# Designing a minibinder against a Priestia flagellar operon protein

The target was a flagellar operon protein of the TIGR03826 family from Priestia, possibly a single domain of it.

Target sequence: MSQLLNCPTCGSLFIQNSFISVCNDCYKEEIAHYERIGEFIRNRDNRLLTLEEITEATGVPIPLFYKFVRKGWLQLSYLPNVYYQCEVCHQETREGRICNSCRYDFRKDLEIYEREQTLKKE

The site ran from the target's N-terminal strands and loops, including I15 and F19, across a helical face bearing Y27, I31 and Y34, to the region around W73 and Y78. The starting binder, 87 residues long, met it with two helices and the loop that followed them.

Starting binder: KSKYELMLEFNDIINEGLVIMLKGGLNPEFLKEIDSLSKKFQDVLSEIDIDDDDSSALEELEELNFEMEKVLNKIKEEAEEKERKNQ

The predicted pose of the binder on its target:
């Protein structure tokens, strides 16, 4: 769904849709960063570097690196020494966007909710 | 064209269409077309393998740019028709 929003990076108005999350000028800057990472890690030796080493070498901000991972534009499966940051607890993980600990907590919360709904019916 | 050039073109086409519609009136049908093509574009992007020059995926992105250009042309035609009627 398209919405008129302020760009989270620069504050300019833009229309968001399923592809567009920043204004056009900020998008061009993000793609330049994305290209630098992509070309850097085509060299297989650079895939062994840490998140800090990659971002320092490319000049790409860490939050933007994570954005590319979240969008699926950059896959951490190719980068064995780079960790995801859990979107719930912000601890490092390689298990995905939500670490196993937070997934476990969510499943327990869902089980409690479902149990309470069953008790209300009774 | 590289995946990056295709991504920049796709975004430029969408933004041009959206600016025109902001000036001349939003059309829900065009917004739906834009959103549908955008979701397809994102799906293709997320499947591209870093090690492969996936020419099939790049051809698909190029086709999506072409389809989005068709939508932009429809938006321009509607805007031109509205301008003629207002004069």
């Amino acid at each position: 769904m398209s919405q008129l929003l302020n760009c989270p990076t620069c504050g300019s108005l833009f229309i968001q849709n399923s592809f567009i999350s920043v204004c056009n000028d900020c998008y061009k800057e993000e793609i330049a960063h994305y290209e630098r990472i992509g070309e850097f890690i085509r060299n297989r030796d650079n895939r062994l570097l840490t998140l800090e080493e990659i971002t320092e070498a490319t000049g790409v901000p860490i939050p933007l690196f994570y954005k590319f991972v979240r969008k699926g534009w950059l896959q951490l499966s190719y980068l064995p020494n780079v960790y995801y940051q859990c979107e719930v607890c912000h601890q490092e993980t390689r298990e995905g966007r939500i670490c196993n600990s937070c997934r476990y907590d969510f499943r327990k919360d869902l089980e409690i909710y479902e149990r309470e709904q069953t008790l209300k019916k009774e | 064209k590289s995946k990056y050039e295709l991504m920049l073109e796709f975004n430029d086409i969408i933004n041009e269409g959206l600016v025109i519609m902001l000036k001349g009136g939003l059309n829900p049908e065009f917004l739906k077309e834009i959103d549908s093509l955008s979701k397809k574009f994102q799906d293709v992007l997320s499947e591209i393998d870093i090690d492969d020059d996936d020419s099939s995926a790049l051809e698909e992105l190029e086709e999506l740019n072409f389809e989005m250009e068709k939508v932009l042309n429809k938006i321009k035609e509607e805007a031109e028709e509205k301008e003629r009627k207002n004069q």

All structures and binding changes described here were computed, not observed. Each mutant was built on, and compared with, the best design so far, called the incumbent. Mutations always refer to the binder.

1. L8I/N11H/N15S had no appreciable effect on predicted binding. H11 kept the asparagine's hydrogen bond to target N24, added one to the backbone of target V22 and reached target F19. However, I8 lost touch with target Y27, and binder D12 lost its bond to target N24. Gains and losses may have cancelled, and the starting design remained the incumbent.

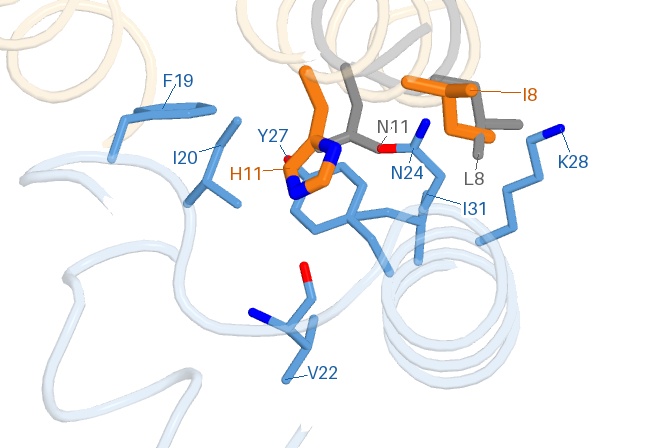
N11H and L8I near target F19, I20, V22, N24, Y27, K28 and I31, with old side chains gray, new ones orange and target residues blue. Throughout, dashed lines are the polar contacts of just the one model drawn; some don't hold up in repeat predictions, and the text doesn't count them.

2. Taken together, M7F/L18R/K39G appeared to disfavor predicted binding strongly. No reliable complex emerged, so the new contacts could not be read. M7 had lain against target I31, Y34 and W73, L18 against target I15, and K39 against target S18. A rigid ring, a charge on a hydrophobic patch and a helix-loosening glycine were all plausible liabilities.

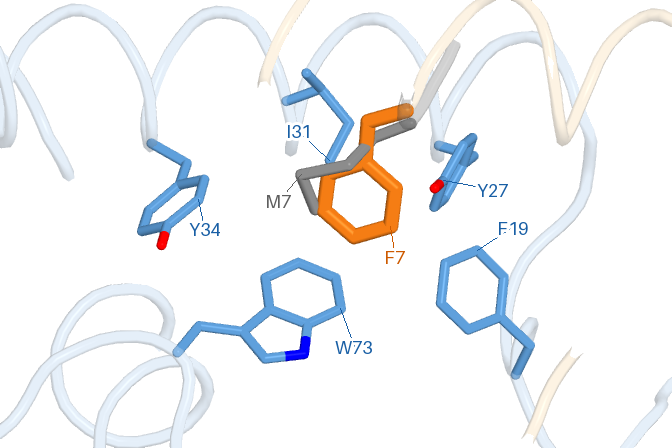
M7F beside target F19, Y27, I31, Y34 and W73.

3. The N11H/D49G/D51L mutant was predicted to bind more tightly and became the incumbent. In the binder's loop, L51 traded salt bridges with target R44 and R47 for packing against target I41, R42 and Y78. G49 gave up a hydrogen bond to target Y78, while neighboring I50 gained contact with target Y34 and I37. H11 behaved as in mutant 1, which had shown no net gain, so a more hydrophobic, better-seated loop was a reasonable but unproven explanation.

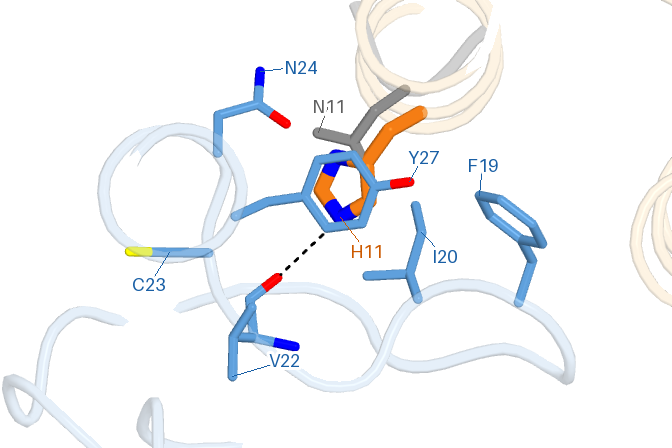
N11H among target F19, I20, V22, C23, N24 and Y27.

4. For H11I/L18W/Q42F, the computed call was much worse, and the binder found no dependable placement. H11 had hydrogen-bonded to target V22 and N24, and Q42 to target K71 and W73. Neither replacement side chain could make such bonds, and tryptophan may also have crowded the space beside target I15.

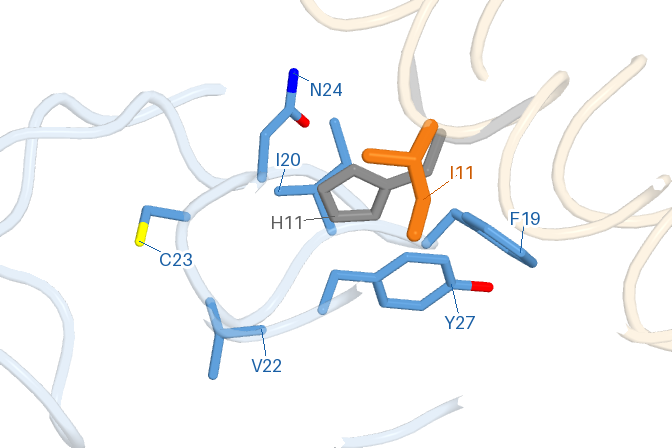
H11I, laid onto the earlier design's pose, with target F19, I20, V22, N24 and Y27.

5. F10Y/L22V/D35L sharply weakened predicted binding. Y10 only grazed target F19, against which the phenylalanine had rested, and binder H11 and I14 lost that ring too. L35 reached it but forfeited the hydrogen bond to target S18, while V22 still touched target I15. Disturbed packing around target F19 was a likely contributor.

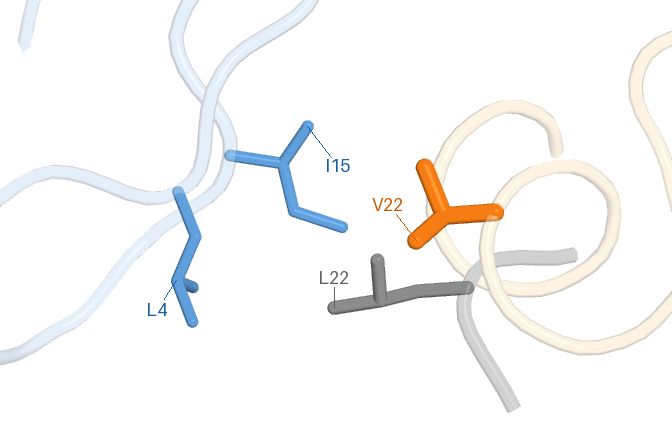
L22V beside target L4 and I15.

6. As a set, K3L/L22K/I50W appeared to disfavor binding in the prediction. I50 had nestled among target Y34, I37, G38, L74 and Y78. Tryptophan kept the last two but shifted toward target I41 and L79, and binder L51 lost target I41, suggesting that the ring was too bulky. K22 placed a charge beside hydrophobic target I15, and position 3 stayed peripheral.

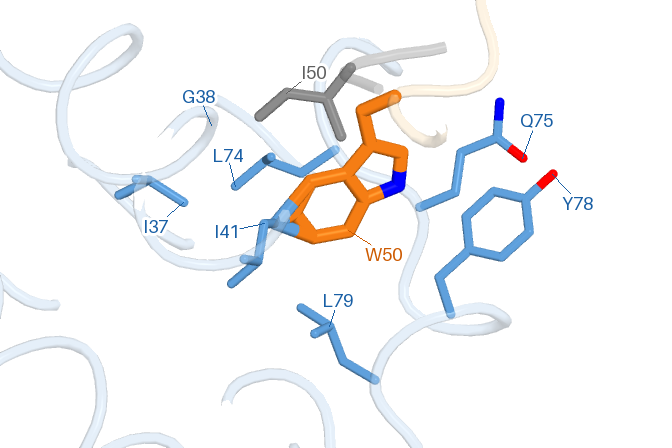
I50W among target I37, G38, I41, L74, Q75, Y78 and L79.

7. The H11Y/F41L/I50V mutant was expected to bind far less tightly than the incumbent. None of the new residues held a lasting contact, and binder F10 and I14 also came away from target F19. The mutations had altered the polar anchor at target N24, removed a ring beside target F19 and shortened the loop's hydrophobic anchor, so blame could not be apportioned.

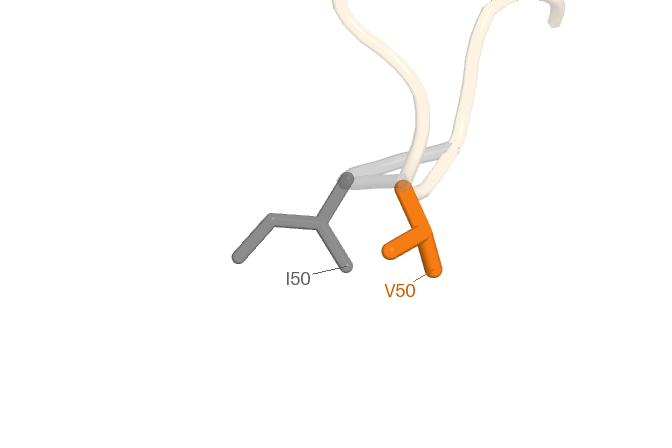
I50V, with the old binder laid onto the new pose and no target residue close enough to draw.

8. For L31E/Q42E/S46R, the computed call was better, and this mutant became the incumbent. On the binder's second helix, L31 had scarcely reached target S2, whereas E31 hydrogen-bonded to its side chain and backbone. E42 kept the bond to target W73, formed a salt bridge with target K71 and touched target F19. R46 extended the serine's contact with target G72 to K71. Better polar matching probably outweighed the loss of hydrogen bonds from binder M7 and H11.

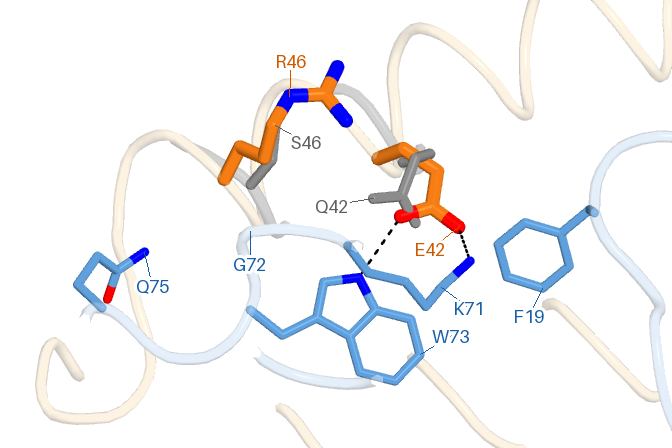
Q42E and S46R beside target F19, K71, G72, W73 and Q75.

9. E31L/I34F/D53A weakened predicted binding. Restoring leucine removed the hydrogen bonds to target S2, and A53 lost the salt bridge to target R42. F34, like the isoleucine before it, only brushed target N17. The result was consistent with a useful polar contact at position 31, although it did not isolate one.

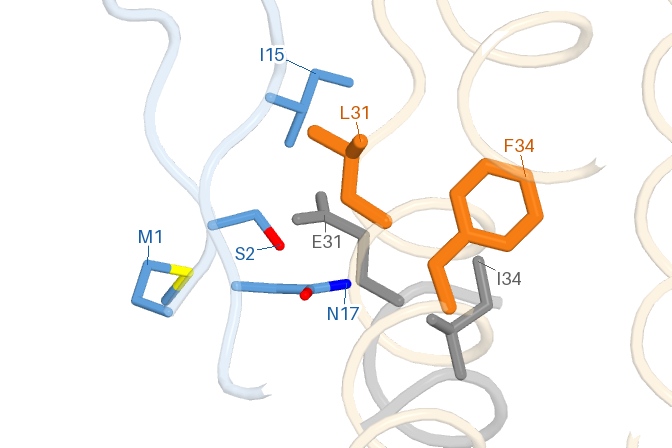
E31L and I34F near target M1, S2, I15 and N17.

10. In combination, N15S/L22Y/D35N appeared neutral for predicted binding. S15 hydrogen-bonded to target N24 as binder D12 ceased to, and N35 preserved the bond to target S18, which apparently needed no charge. Y22 covered target L4 as well as I15, but binder F41 lost target F19. The added contacts brought no net gain, and the mutant was not kept.

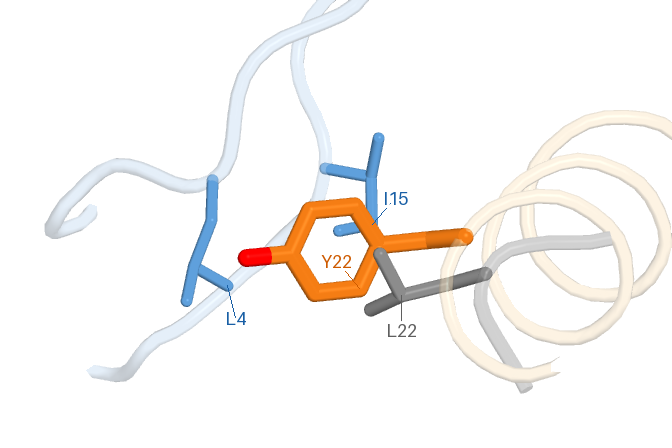
L22Y beside target L4 and I15.

11. The E31Q/L51F/D53Q mutant was predicted to bind about as tightly as the incumbent, which stayed in place. Q31 retained the hydrogen bonds to target S2, suggesting that polarity mattered there more than charge. F51 kept the leucine's packing partners and added target R47. Q53 lost the salt bridge to target R42, which was either dispensable or compensated by the larger ring.

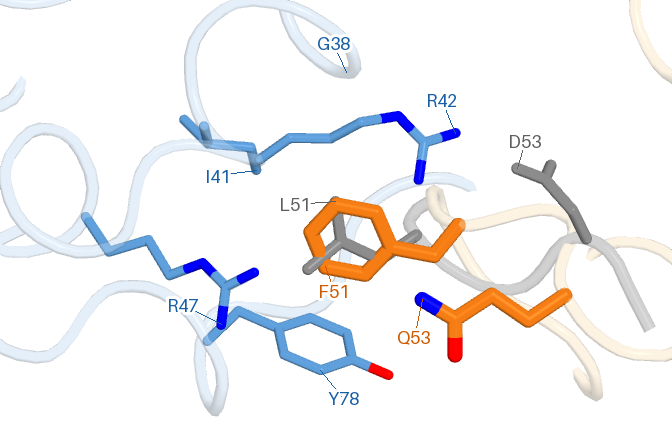
L51F and D53Q with target G38, I41, R42, R47 and Y78.

12. For L18F/L45Y/L51V, the computed call was worse. F18 reached target S2 in addition to I15 and N17, and the smaller V51 retained the leucine's partners. Y45 gained a hydrogen bond to target W73, but binder E42 and I50 lost theirs to that residue. The tyrosine may have disrupted an arrangement that already fitted well.

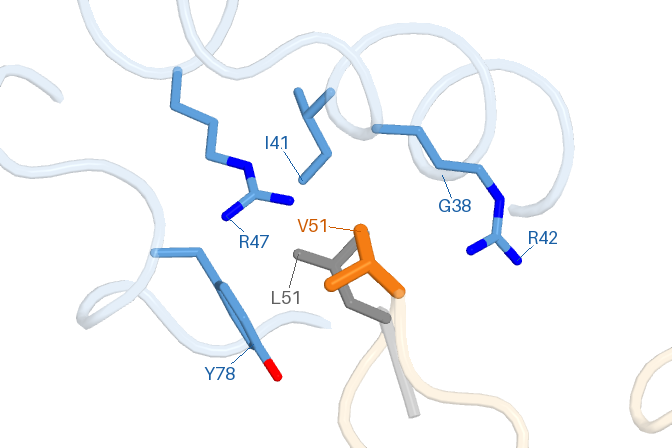
L51V beside target G38, I41, R42, R47 and Y78.

13. N15S/D35N/E78A left predicted binding essentially unchanged and was not carried forward. As in mutant 10, S15 bonded to target N24 and N35 to target S18, supporting the view that these small polar swaps were tolerated. Position 78, on the binder's third helix, made no persistent target contact as either residue.

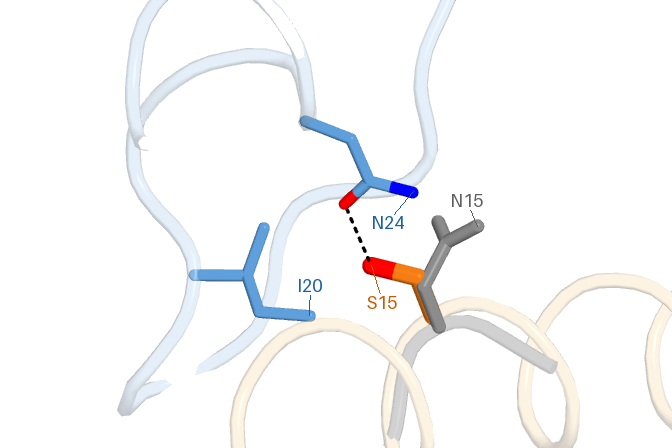
N15S beside target I20 and N24.

14. Taken together, F10I/L18I/R46Q appeared binding-neutral in the model, and the incumbent stood. I10 still met target F19, so an aromatic ring seemed unnecessary there, and I18 preserved the contacts with target I15 and N17. Q46 stayed against target G72, exchanging a hydrogen bond with target Q75 for one with the backbone of target K71.

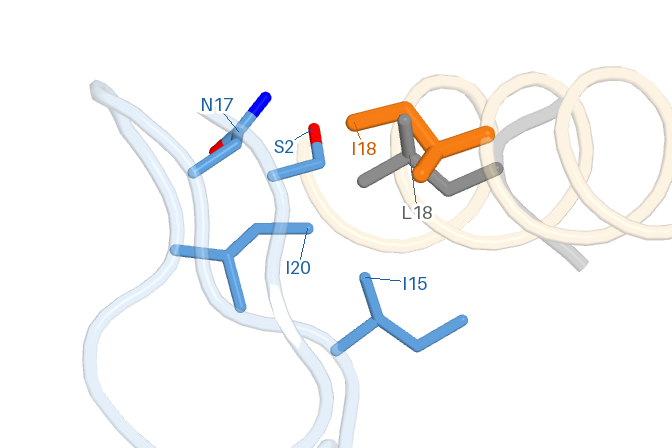
L18I near target S2, I15, N17 and I20.

15. The M7K/L18P/L51V mutant was expected to bind much less tightly. K7 kept the methionine's neighbors, target I31, Y34 and W73, but brought a charge into that hydrophobic cluster. P18 lost target N17 and probably distorted the first helix, since binder H11 and N15 also lost contacts. V51 packed less extensively, no longer lying against target R42.

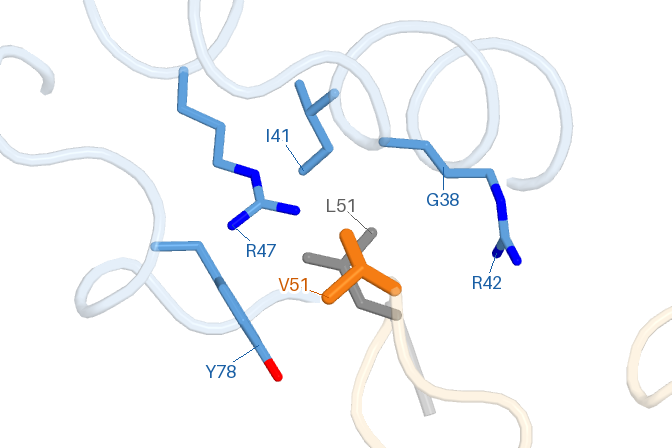
L51V with target G38, I41, R42, R47 and Y78.

16. For L18P/D35G/I50L, the computed call was far worse. Proline again coincided with binder H11 leaving target F19 and binder N15 leaving target N24, strengthening the suspicion of a distorted helix. G35 could not replace the aspartate's bond to target S18. L50 gained target I41 but lost I37 and Y78, so even an isomer sat differently in this pocket.

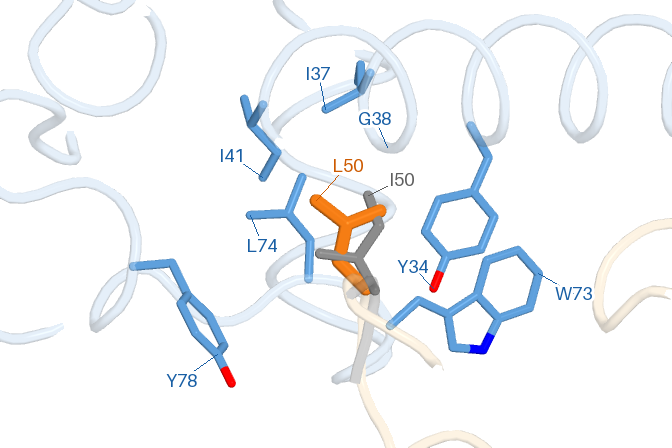
I50L among target Y34, I37, G38, I41, W73, L74 and Y78.

17. D12N/F41M/D53Y greatly weakened predicted binding, leaving no trustworthy pose. D12 had bonded to target N24, F41 had rested against target F19, and D53 had paired with target R42. The contacts of D12 and D53 had each been lost earlier without net cost, which cast some suspicion on F41M, but the contacts alone did not explain the collapse.

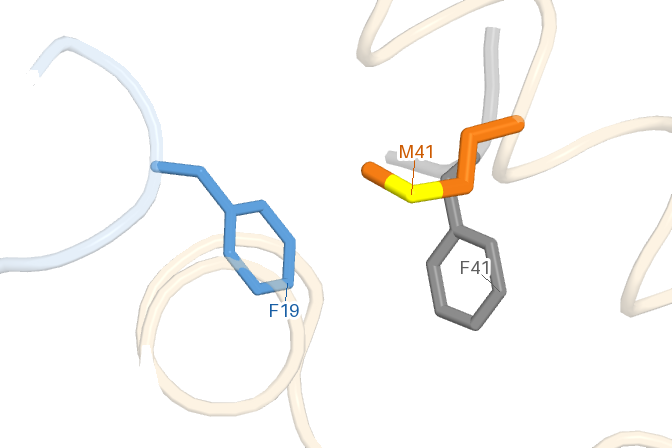
F41M, laid onto the earlier design's pose, beside target F19.

18. As a group, Y4L/L18E/L45S appeared to disfavor predicted binding strongly. L4 kept the tyrosine's partners, target I31, Y34 and E35, although binder M7 lost target Y34. E18 hydrogen-bonded to target S2 and N17 but set a charge against target I15, and S45 no longer reached target W73. The new bonds apparently could not repay the lost hydrophobic cover.

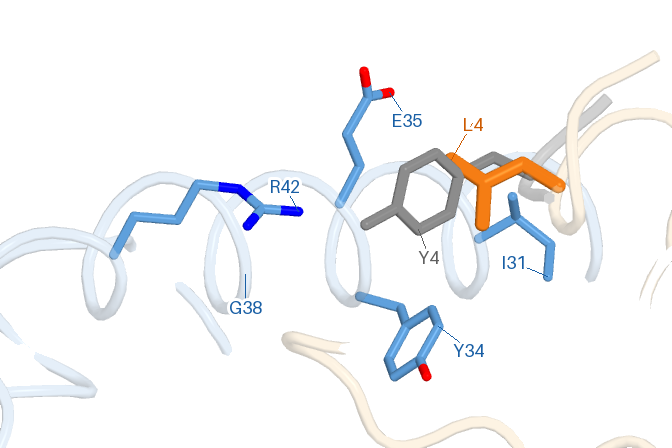
Y4L beside target I31, Y34, E35, G38 and R42.

The best design overall was mutant 8, which carried N11H/L31E/Q42E/S46R/D49G/D51L relative to the start. It was predicted to bind better than the starting binder, with a confidently modelled interface.

Final binder: KSKYELMLEFHDIINEGLVIMLKGGLNPEFEKEIDSLSKKFEDVLREIGILDDDSSALEELEELNFEMEKVLNKIKEEAEEKERKNQ

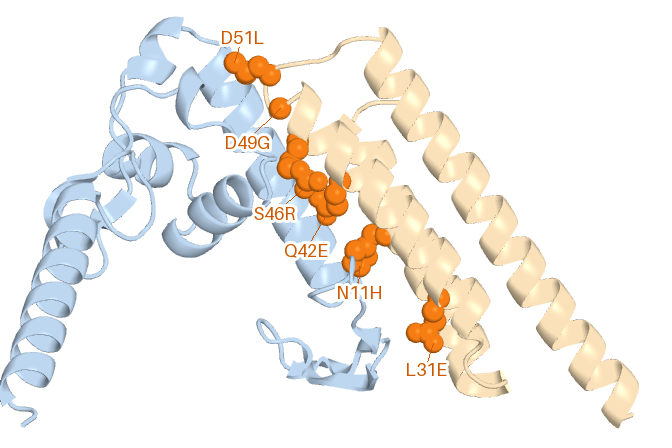
The whole final complex, with the target pale blue, the binder pale orange and side chains that differ from the start as orange spheres.

Because mutations always came in groups, the preferences of individual positions remained inferences. The predictions favored a largely hydrophobic interface: binder Y4, M7 and L8 over the target helix bearing I31; F10, I14 and F41 around target F19; and L45 against target W73. Position 18 suited leucine or isoleucine beside target I15, and position 22 leucine or tyrosine. In the loop, they favored isoleucine at 50, following G49, and leucine or phenylalanine at 51, against target I41 and Y78.

Around this core, the predictions favored matched polar groups: histidine at binder position 11 for target N24, glutamate or glutamine at 31 for target S2, aspartate or asparagine at 35 for target S18, glutamate at 42 for target K71 and W73, and arginine or glutamine at 46 beside target G72. They argued against proline or glycine within the binding helices, charges at 7, 18 or 22, large rings at 7, 18, 45 or 50, and replacing H11, F41 or I50.